# Substitutions in a minibinder against a PaaI family thioesterase

The target was a PaaI family thioesterase from Actinomycetes, or possibly one domain of it: MSFDPSAGTAPPPVNISAPPAHESGVEDWIDWANSMPSLGAVGLTCTAMTGSTVEFVLDPETFPRNINGAVNGGLVACAADQAMGVAAVRGSRSHAYAFTVSLTTHFHRPAMPPLVVRARLIPGGNRIAFVDVEMEGADGARCASAQGALRLSGGGTS

The starting design was an 88-residue minibinder: SPEWEFASLNSQFRRAKAWFWVLEARLKREGEKAKLKEAQKEFKKLAKSHEKFVKDFRAATEEKEKKALNKGFKKKVKKFMAFLKSFD

In silico complex, binder last:
């Protein structure tokens, strides 16, 4: 069932800050990402943006863990989804929102926090963004990967 | 405005904390016990300073006082970031 943001009955997206103007510097984009309540709720902090890649750290202290101390797989997928949304909006620079169409997450090893999460927008999309995500655990090894497709909407170039 | 800088400094602290977590994990993995204890001590000092900074800023009523608080904490964050870079 699709989200219907009809006027007068649908709330705006949770993040009420519009993304920065197309020409804005990296620090403005990082501040925008970290202003999103949904990023904070899953324990993500955006730390860097380089080219088409956005980097995050998943907080070791604020989320449910399995008995072995690993981040719950559903939360790993949620973190991937949030990271992909940021990367898609940042990389497109002409749209304000990204809505996930598909998300595939692969769990390679127990995700021992802190996780370093890197989301990379794959070039070539316009209305649909494709994003790769890689996650490294505390041992420095890849613990998860994800791929997603997101529909871009709203906004425009300034 | 001092409110804009306050928000920026809180963002910088959040990022400093994120980078500290990554360094902490690395030092544990490498078995660097002395360096780990030093990094944990330095982060604890910054975190305590941040807590006081937030409390004092929210209690301040004068713009001059707010600007002085921002300037003081900015120096502490900058020093801590340089400390983290010393592990590169």
């Amino acid at each position: 069932m699709s989200f219907d943001p009809s006027a007068g009955t649908a709330p705006p997206p949770v993040n009420i800050s519009a993304p920065p103007a197309h020409e804005s510097g990296v620090e403005d984009w990082i501040d925008w990402a970290n202003s999103m309540p949904s990023l904070g709720a899953v324990g993500l902090t955006c730390t860097a943006m380089t080219g088409s890649t956005v980097e995050f750290v998943l907080d070791p202290e604020t989320f449910p863990r399995n008995i072995n101390g690993a981040v719950n797989g559903g939360l790993v997928a949620c973190a991937a989804d949030q990271a992909m949304g940021v990367a898609a909006v940042r990389g497109s620079r002409s749209h304000a929102y990204a809505f996930t169409v598909s998300l595939t997450t692969h769990f390679h090893r127990p995700a021992m926090p802190p996780l370093v999460v890197r989301a990379r927008l794959i070039p070539g999309g316009n209305r649909i963004a494709f994003v790769d995500v890689e996650m490294e655990g505390a041992d420095g090894a890849r613990c998860a990967s994800a791929q997603g497709a997101l529909r871009l909407s709203g906004g425009g170039t300034s | 405005s001092p409110e804009w800088e306050f928000a920026s400094l809180n963002s910088q602290f959040r990022r400093a904390k994120a980078w500290f977590w990554v360094l902490e994990a690395r030092l544990k993995r490498e078995g660097e016990k002395a360096k780990l204890k030093e990094a944990q001590k330095e982060f604890k000092k910054l975190a305590k300073s941040h807590e006081k900074f937030v409390k004092d800023f929210r209690a301040a009523t004068e713009e001059k006082e707010k600007k002085a608080l921002n300037k003081g904490f900015k120096k502490k964050v900058k020093k801590f970031m340089a400390f983290l870079k010393s592990f590169d």

The site ran from a target helix carrying Glu27, Ile30, Asp31 and Asn34, across strands carrying Leu44, Thr45, Thr47, Val57 and Val116, to loops that included Asp59, Pro114 and Ala138. It offered a central patch of threonines and valines with acidic residues around the edges, and the binder laid its first helix across it. All structures and binding effects described here were computed by building and evaluating models of the complex, and none was measured. Each design was made from, and compared with, the best one so far, called the parent sequence.

Design 1. The binder's Arg15, which formed a salt bridge with target Glu27 and rested against Ile30, received the substitution Arg15Gln. This design came out far behind in the prediction, and the parent sequence was kept. The binder adopted a different pose, with Gln15 hydrogen bonding to the backbone of target Asn34 and lying against that residue and Thr45. Glutamine is shorter than arginine and uncharged, so the substitution may have removed a charge pair that helped position the helix.

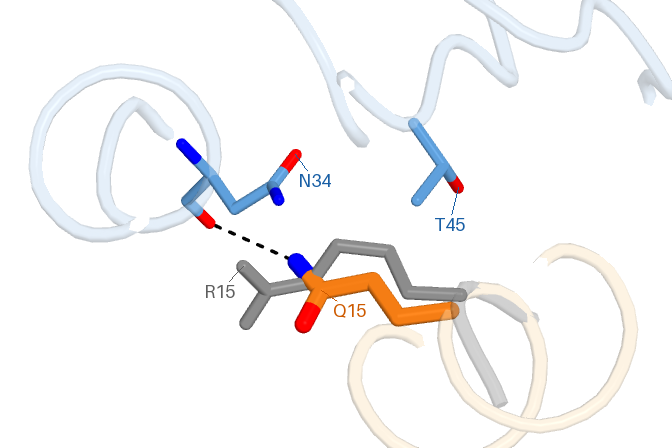
Arg15Gln near target Asn34 and Thr45, with the old binder laid onto the new pose, the old side chain in gray, the new one in orange and target residues in blue. In every panel, a dashed line is a polar contact in that particular model; the text counts only contacts that most of the models share.

Design 2. Trp21Arg replaced a binder tryptophan that lay against the target's loop residues Asp59, Pro60 and Pro114. The substitution was predicted to be beneficial and became part of the parent sequence. Arg21 kept the contact with Pro114 and formed a salt bridge with Asp59, while binder Lys17 gained another with target Glu61. Arginine probably suited this acidic edge because it could offer a positive tip while its long stem still covered the proline.

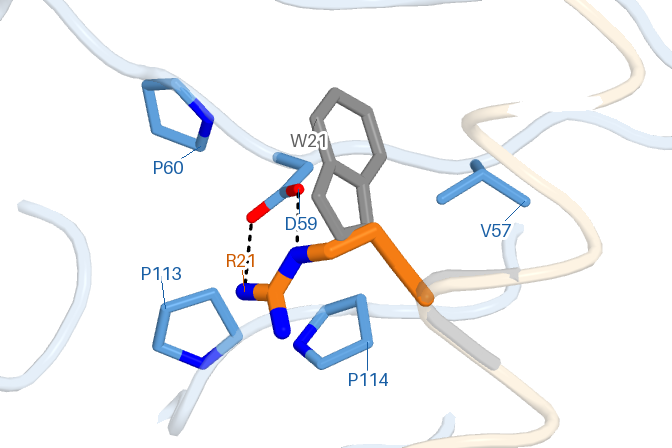
Trp21Arg with target Val57, Asp59, Pro60, Pro113 and Pro114.

Design 3. Near the start of the binder's first helix, Trp4Tyr changed a residue that had no consistent contact with the target. The prediction was about level, so tryptophan stayed. Tyr4 only grazed target Asp28, suggesting that this position lay too far out for the choice of aromatic ring to matter.

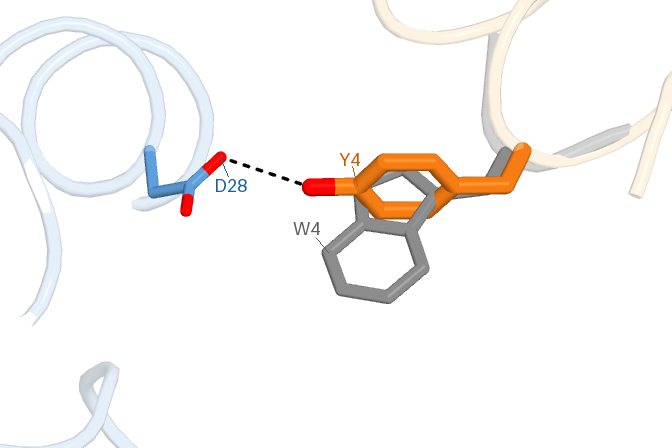
Trp4Tyr with target Asp28.

Design 4. Ser8Asn and Trp19Leu were made together. In the parent sequence, Ser8 hydrogen bonded to target Asp31, and Trp19 leaned on target Thr47. The pair came out ahead in the prediction, and both were carried forward. Asn8 and Leu19 kept those same contacts, but binder Arg15 gained a hydrogen bond to the backbone of target Thr47, and binder Val22 now reached target Pro114. The helix may have settled more closely onto the site, although neither substitution could be credited separately.

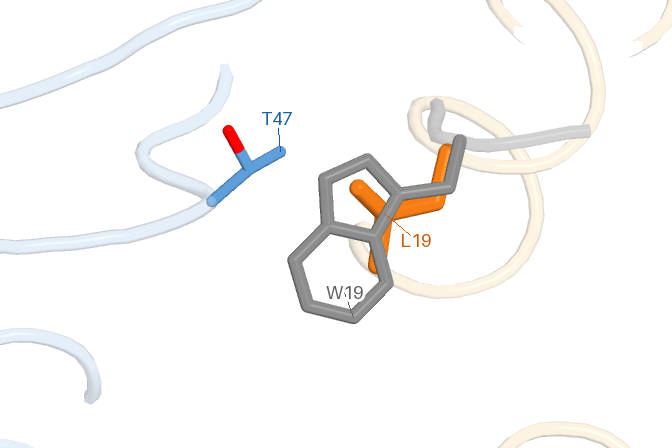
Trp19Leu with target Thr47.

Design 5. Ala18Thr enlarged a binder residue in the middle of the interface, whose methyl group sat against target Thr45 and Val57. It was predicted to be deleterious and was dropped. Thr18 touched both of those residues as well as Thr47, and hydrogen bonded to Thr45, but binder Arg14 lost its bond to the backbone of target Asn34. A branched side chain may have been too bulky where the helix ran close to the strands, despite the contacts it added.

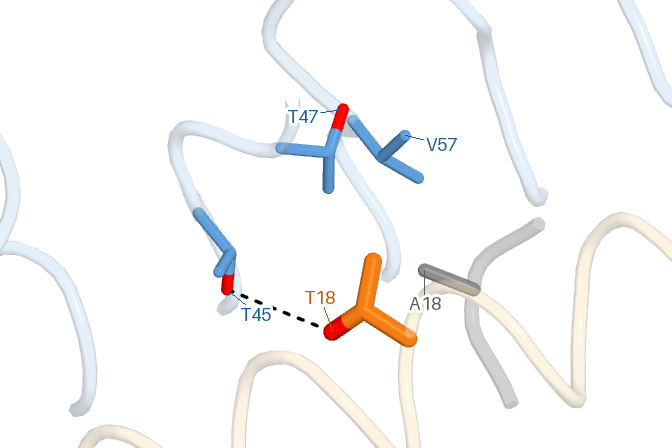
Ala18Thr with target Thr45, Thr47 and Val57.

Design 6. Asn8Arg put a positive charge where the binder's asparagine had hydrogen bonded to target Asp31. The predicted effect was neutral, and the parent sequence retained Asn8. Arg8 lay against Asp31 and formed a salt bridge with it, while binder Val22 lost contact with target Pro114. The gain and loss may have offset each other, or a salt bridge at the rim, competing with water, may have been worth little more than the hydrogen bond.

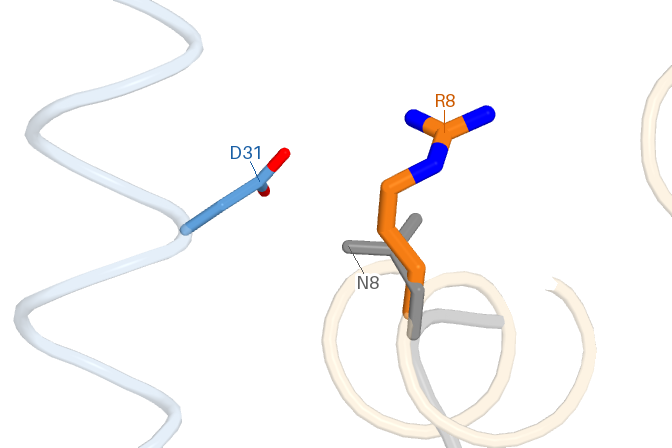
Asn8Arg with target Asp31.

Design 7. Arg14Asn and Ala18Leu changed neighboring turns of the binder helix. Arg14 had hydrogen bonded to target Thr45 and to the backbones of Asn34 and Leu44, while Ala18 had rested on Thr45 and Val57. The prediction put this design far behind the parent sequence, and it was set aside. Asn14 scarcely reached Thr45, though Leu18 kept alanine's partners. Binder Arg15 also lost its bond to the target's Thr47 backbone, and binder Arg21 came away from target Pro114. Crowding at position 18, loss of a long cationic side chain at 14, or both could have been responsible.

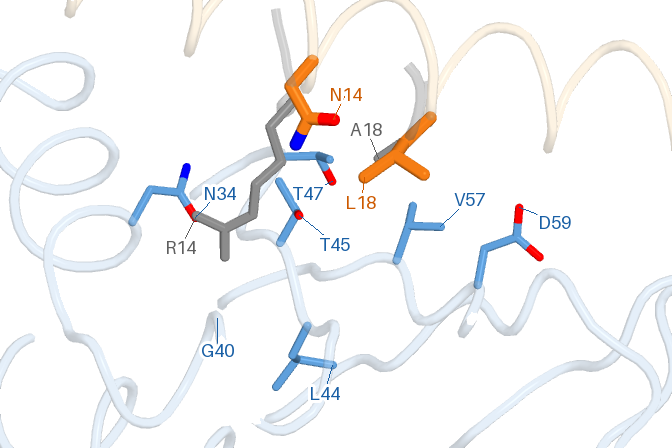
Arg14Asn and Ala18Leu with target residues including Asn34, Leu44, Thr45 and Val57.

Design 8. Arg14Lys kept the binder's positive charge but removed the guanidinium group from the residue that bonded to target Asn34, Leu44 and Thr45. This design came out about even in the prediction and was not adopted. Lys14 made none of those hydrogen bonds and only brushed Thr45. The bonds therefore seemed less important than they looked, and a long, positively charged side chain may have been enough near this acidic surface.

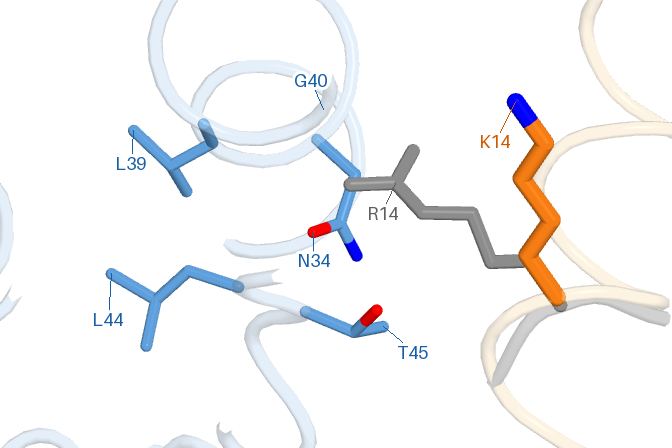
Arg14Lys with target Asn34, Leu39, Gly40, Leu44 and Thr45.

Design 9. Arg14Val was combined with Ala18Gln, replacing the binder's hydrogen bond partner for target Asn34, Leu44 and Thr45 along with the methyl group over Thr45 and Val57. The combination was predicted to be strongly deleterious, leaving the parent sequence in place. The binder took up another pose, in which Val14 met target Val57, Pro114 and Val116, and Gln18 hydrogen bonded to target Thr45 and the backbones of Gly43 and Val57. The original arrangement may have been unable to accommodate glutamine, but the effect of valine could not be separated out.

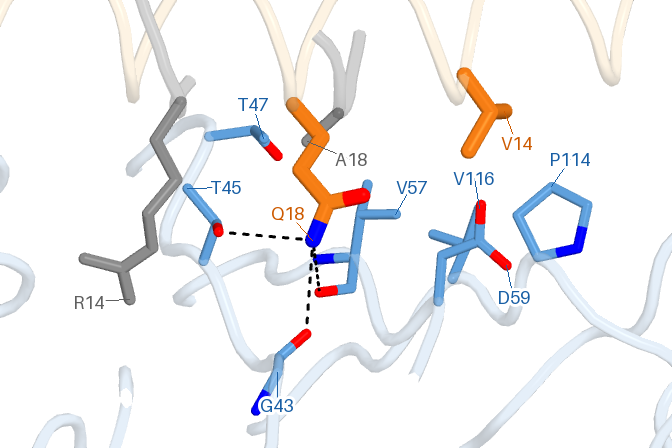
Arg14Val and Ala18Gln with target residues including Gly43, Thr45, Val57, Pro114 and Val116.

Design 10. Val22Ala trimmed a binder side chain nestled among target Val57, Pro114 and Val116. Predicted binding hardly changed, and valine was retained. Ala22 made only glancing contact with the same three residues. Losing hydrophobic packing usually carries a cost, and the contacts did not explain why none appeared here.

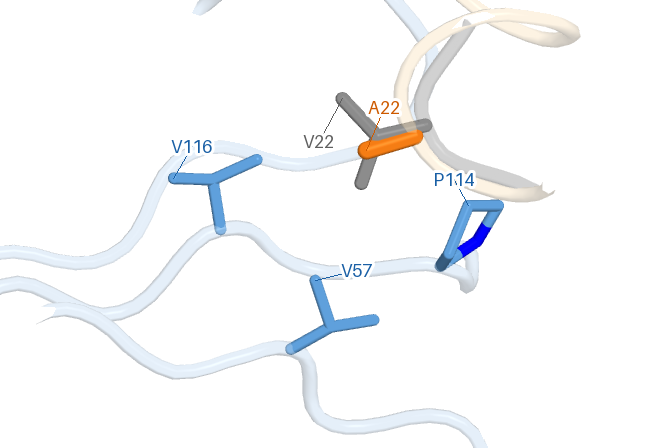
Val22Ala with target Val57, Pro114 and Val116.

Design 11. Ser11Ala removed a binder hydroxyl group. The serine had bonded to target Asp31 in the starting design, but in the parent sequence it merely skimmed Asn34. The substitution was predicted to be neutral and was not carried forward. Ala11 touched Asn34 just as lightly, and binder Arg14 lost its bond to the backbone of target Leu44, another sign that this bond was probably dispensable.

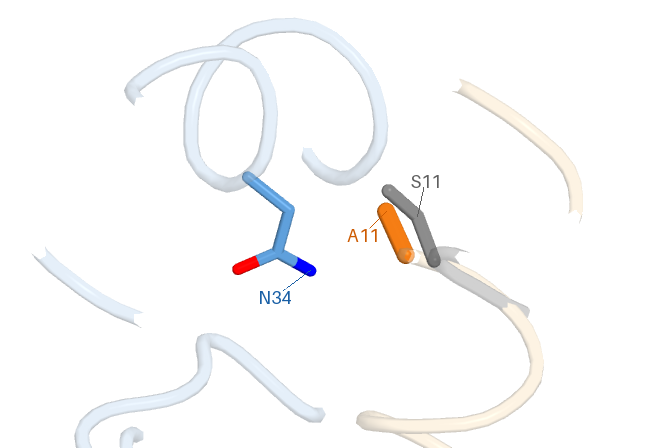
Ser11Ala with target Asn34.

Design 12. Arg14Pro and Arg15Ala replaced the binder's adjacent arginines. The first had bonded to target Asn34, Leu44 and Thr45, while the second had paired with Glu27, lain against Ile30 and Thr47, and bonded to the Thr47 backbone. The design fell far behind in the prediction and was discarded. Both new residues made only faint contact with target Thr45, and binder Val22 slipped off target Pro114. Losing Arg15 was a plausible cause, given design 1, but proline also removed a second positive charge and could have distorted the helix.

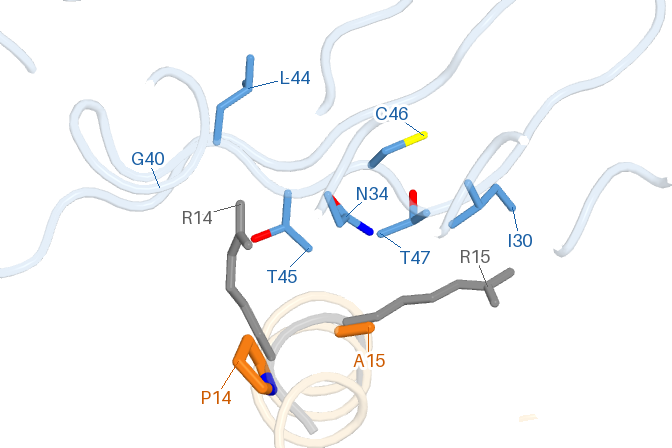
Arg14Pro and Arg15Ala with target residues including Ile30, Asn34, Leu44, Thr45 and Thr47.

Design 13. Lys79Glu reversed a charge on the binder's third helix, where lysine had no lasting contact with the target. It came out neither ahead nor behind in the prediction, and the parent sequence stood. Glu79 found no steady partner on the target either, so its charge was probably too remote to matter.

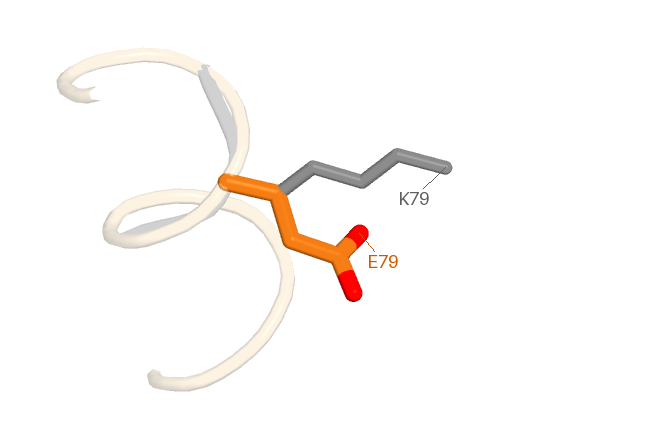
Lys79Glu, with the old binder laid onto the new pose and no target residue close enough to be drawn.

Design 14. Arg21Glu reversed the charge of the binder residue that paired with target Asp59 and covered Pro114. This substitution was predicted to be deleterious, so arginine remained. Glu21 still touched both target residues, but it brought a negative charge close to Asp59. Exchanging attraction for repulsion was the likely reason, consistent with arginine's earlier predicted advantage over uncharged tryptophan.

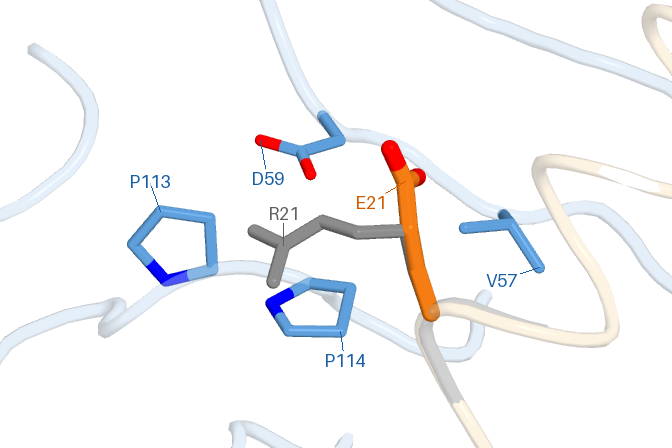
Arg21Glu with target Val57, Asp59, Pro113 and Pro114.

Design 15. Trp4Glu placed an acid at a binder position where tryptophan had no regular partner on the target. The prediction showed essentially no change, and the substitution was left out. Glu4 likewise made no steady contact. Together with the tyrosine result, this suggested that position 4 lay outside the working interface.

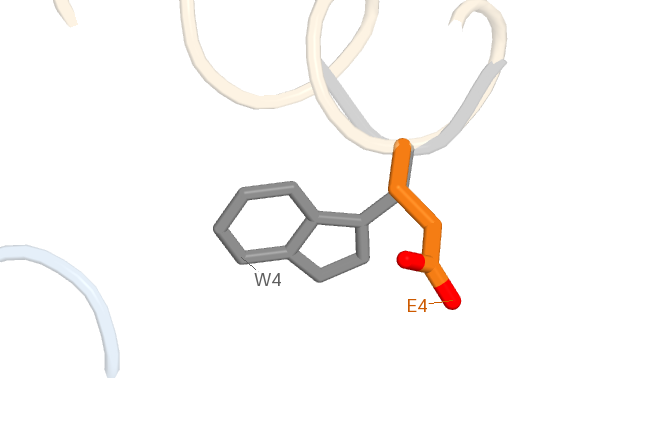
Trp4Glu, with no target residue near enough to be drawn.

The best sequence overall was design 4, which carried Ser8Asn, Trp19Leu and Trp21Arg. It came out far ahead of the starting design in the prediction, and its interface was modelled with confidence.

The final sequence was: SPEWEFANLNSQFRRAKALFRVLEARLKREGEKAKLKEAQKEFKKLAKSHEKFVKDFRAATEEKEKKALNKGFKKKVKKFMAFLKSFD

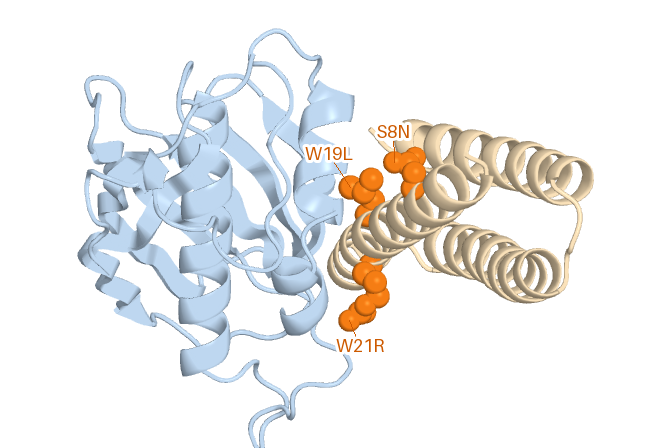
The whole final complex, with the target in pale blue, the binder in pale orange and the side chains that differ from the start as orange spheres.

Against this target, the predictions favored a helix with positive side chains reaching the acidic edges and a small residue at the center. The clearest preferences were for binder Arg15, facing target Glu27, Ile30 and Thr47, and binder Arg21, facing target Asp59 and Pro114. Between them, alanine was favored at binder position 18, over target Thr45 and Val57. Position 14 accepted arginine or lysine, and other residues there were tried only alongside a second substitution.

Around that core, the binder's Asn8 and Leu19 were favored as a pair, facing target Asp31 and Thr47, with arginine serving about equally at position 8. Binder positions 11 and 22 tolerated alanine, and positions 4 and 79 were indifferent to the substitutions tried. Binder Lys17, Ala25 and Arg29 contacted the target's loops but were never varied, so their importance remained untested. The predictions argued against replacing Arg15 with a shorter, uncharged residue, adding bulk at position 18, or placing an acid opposite the target's Asp59.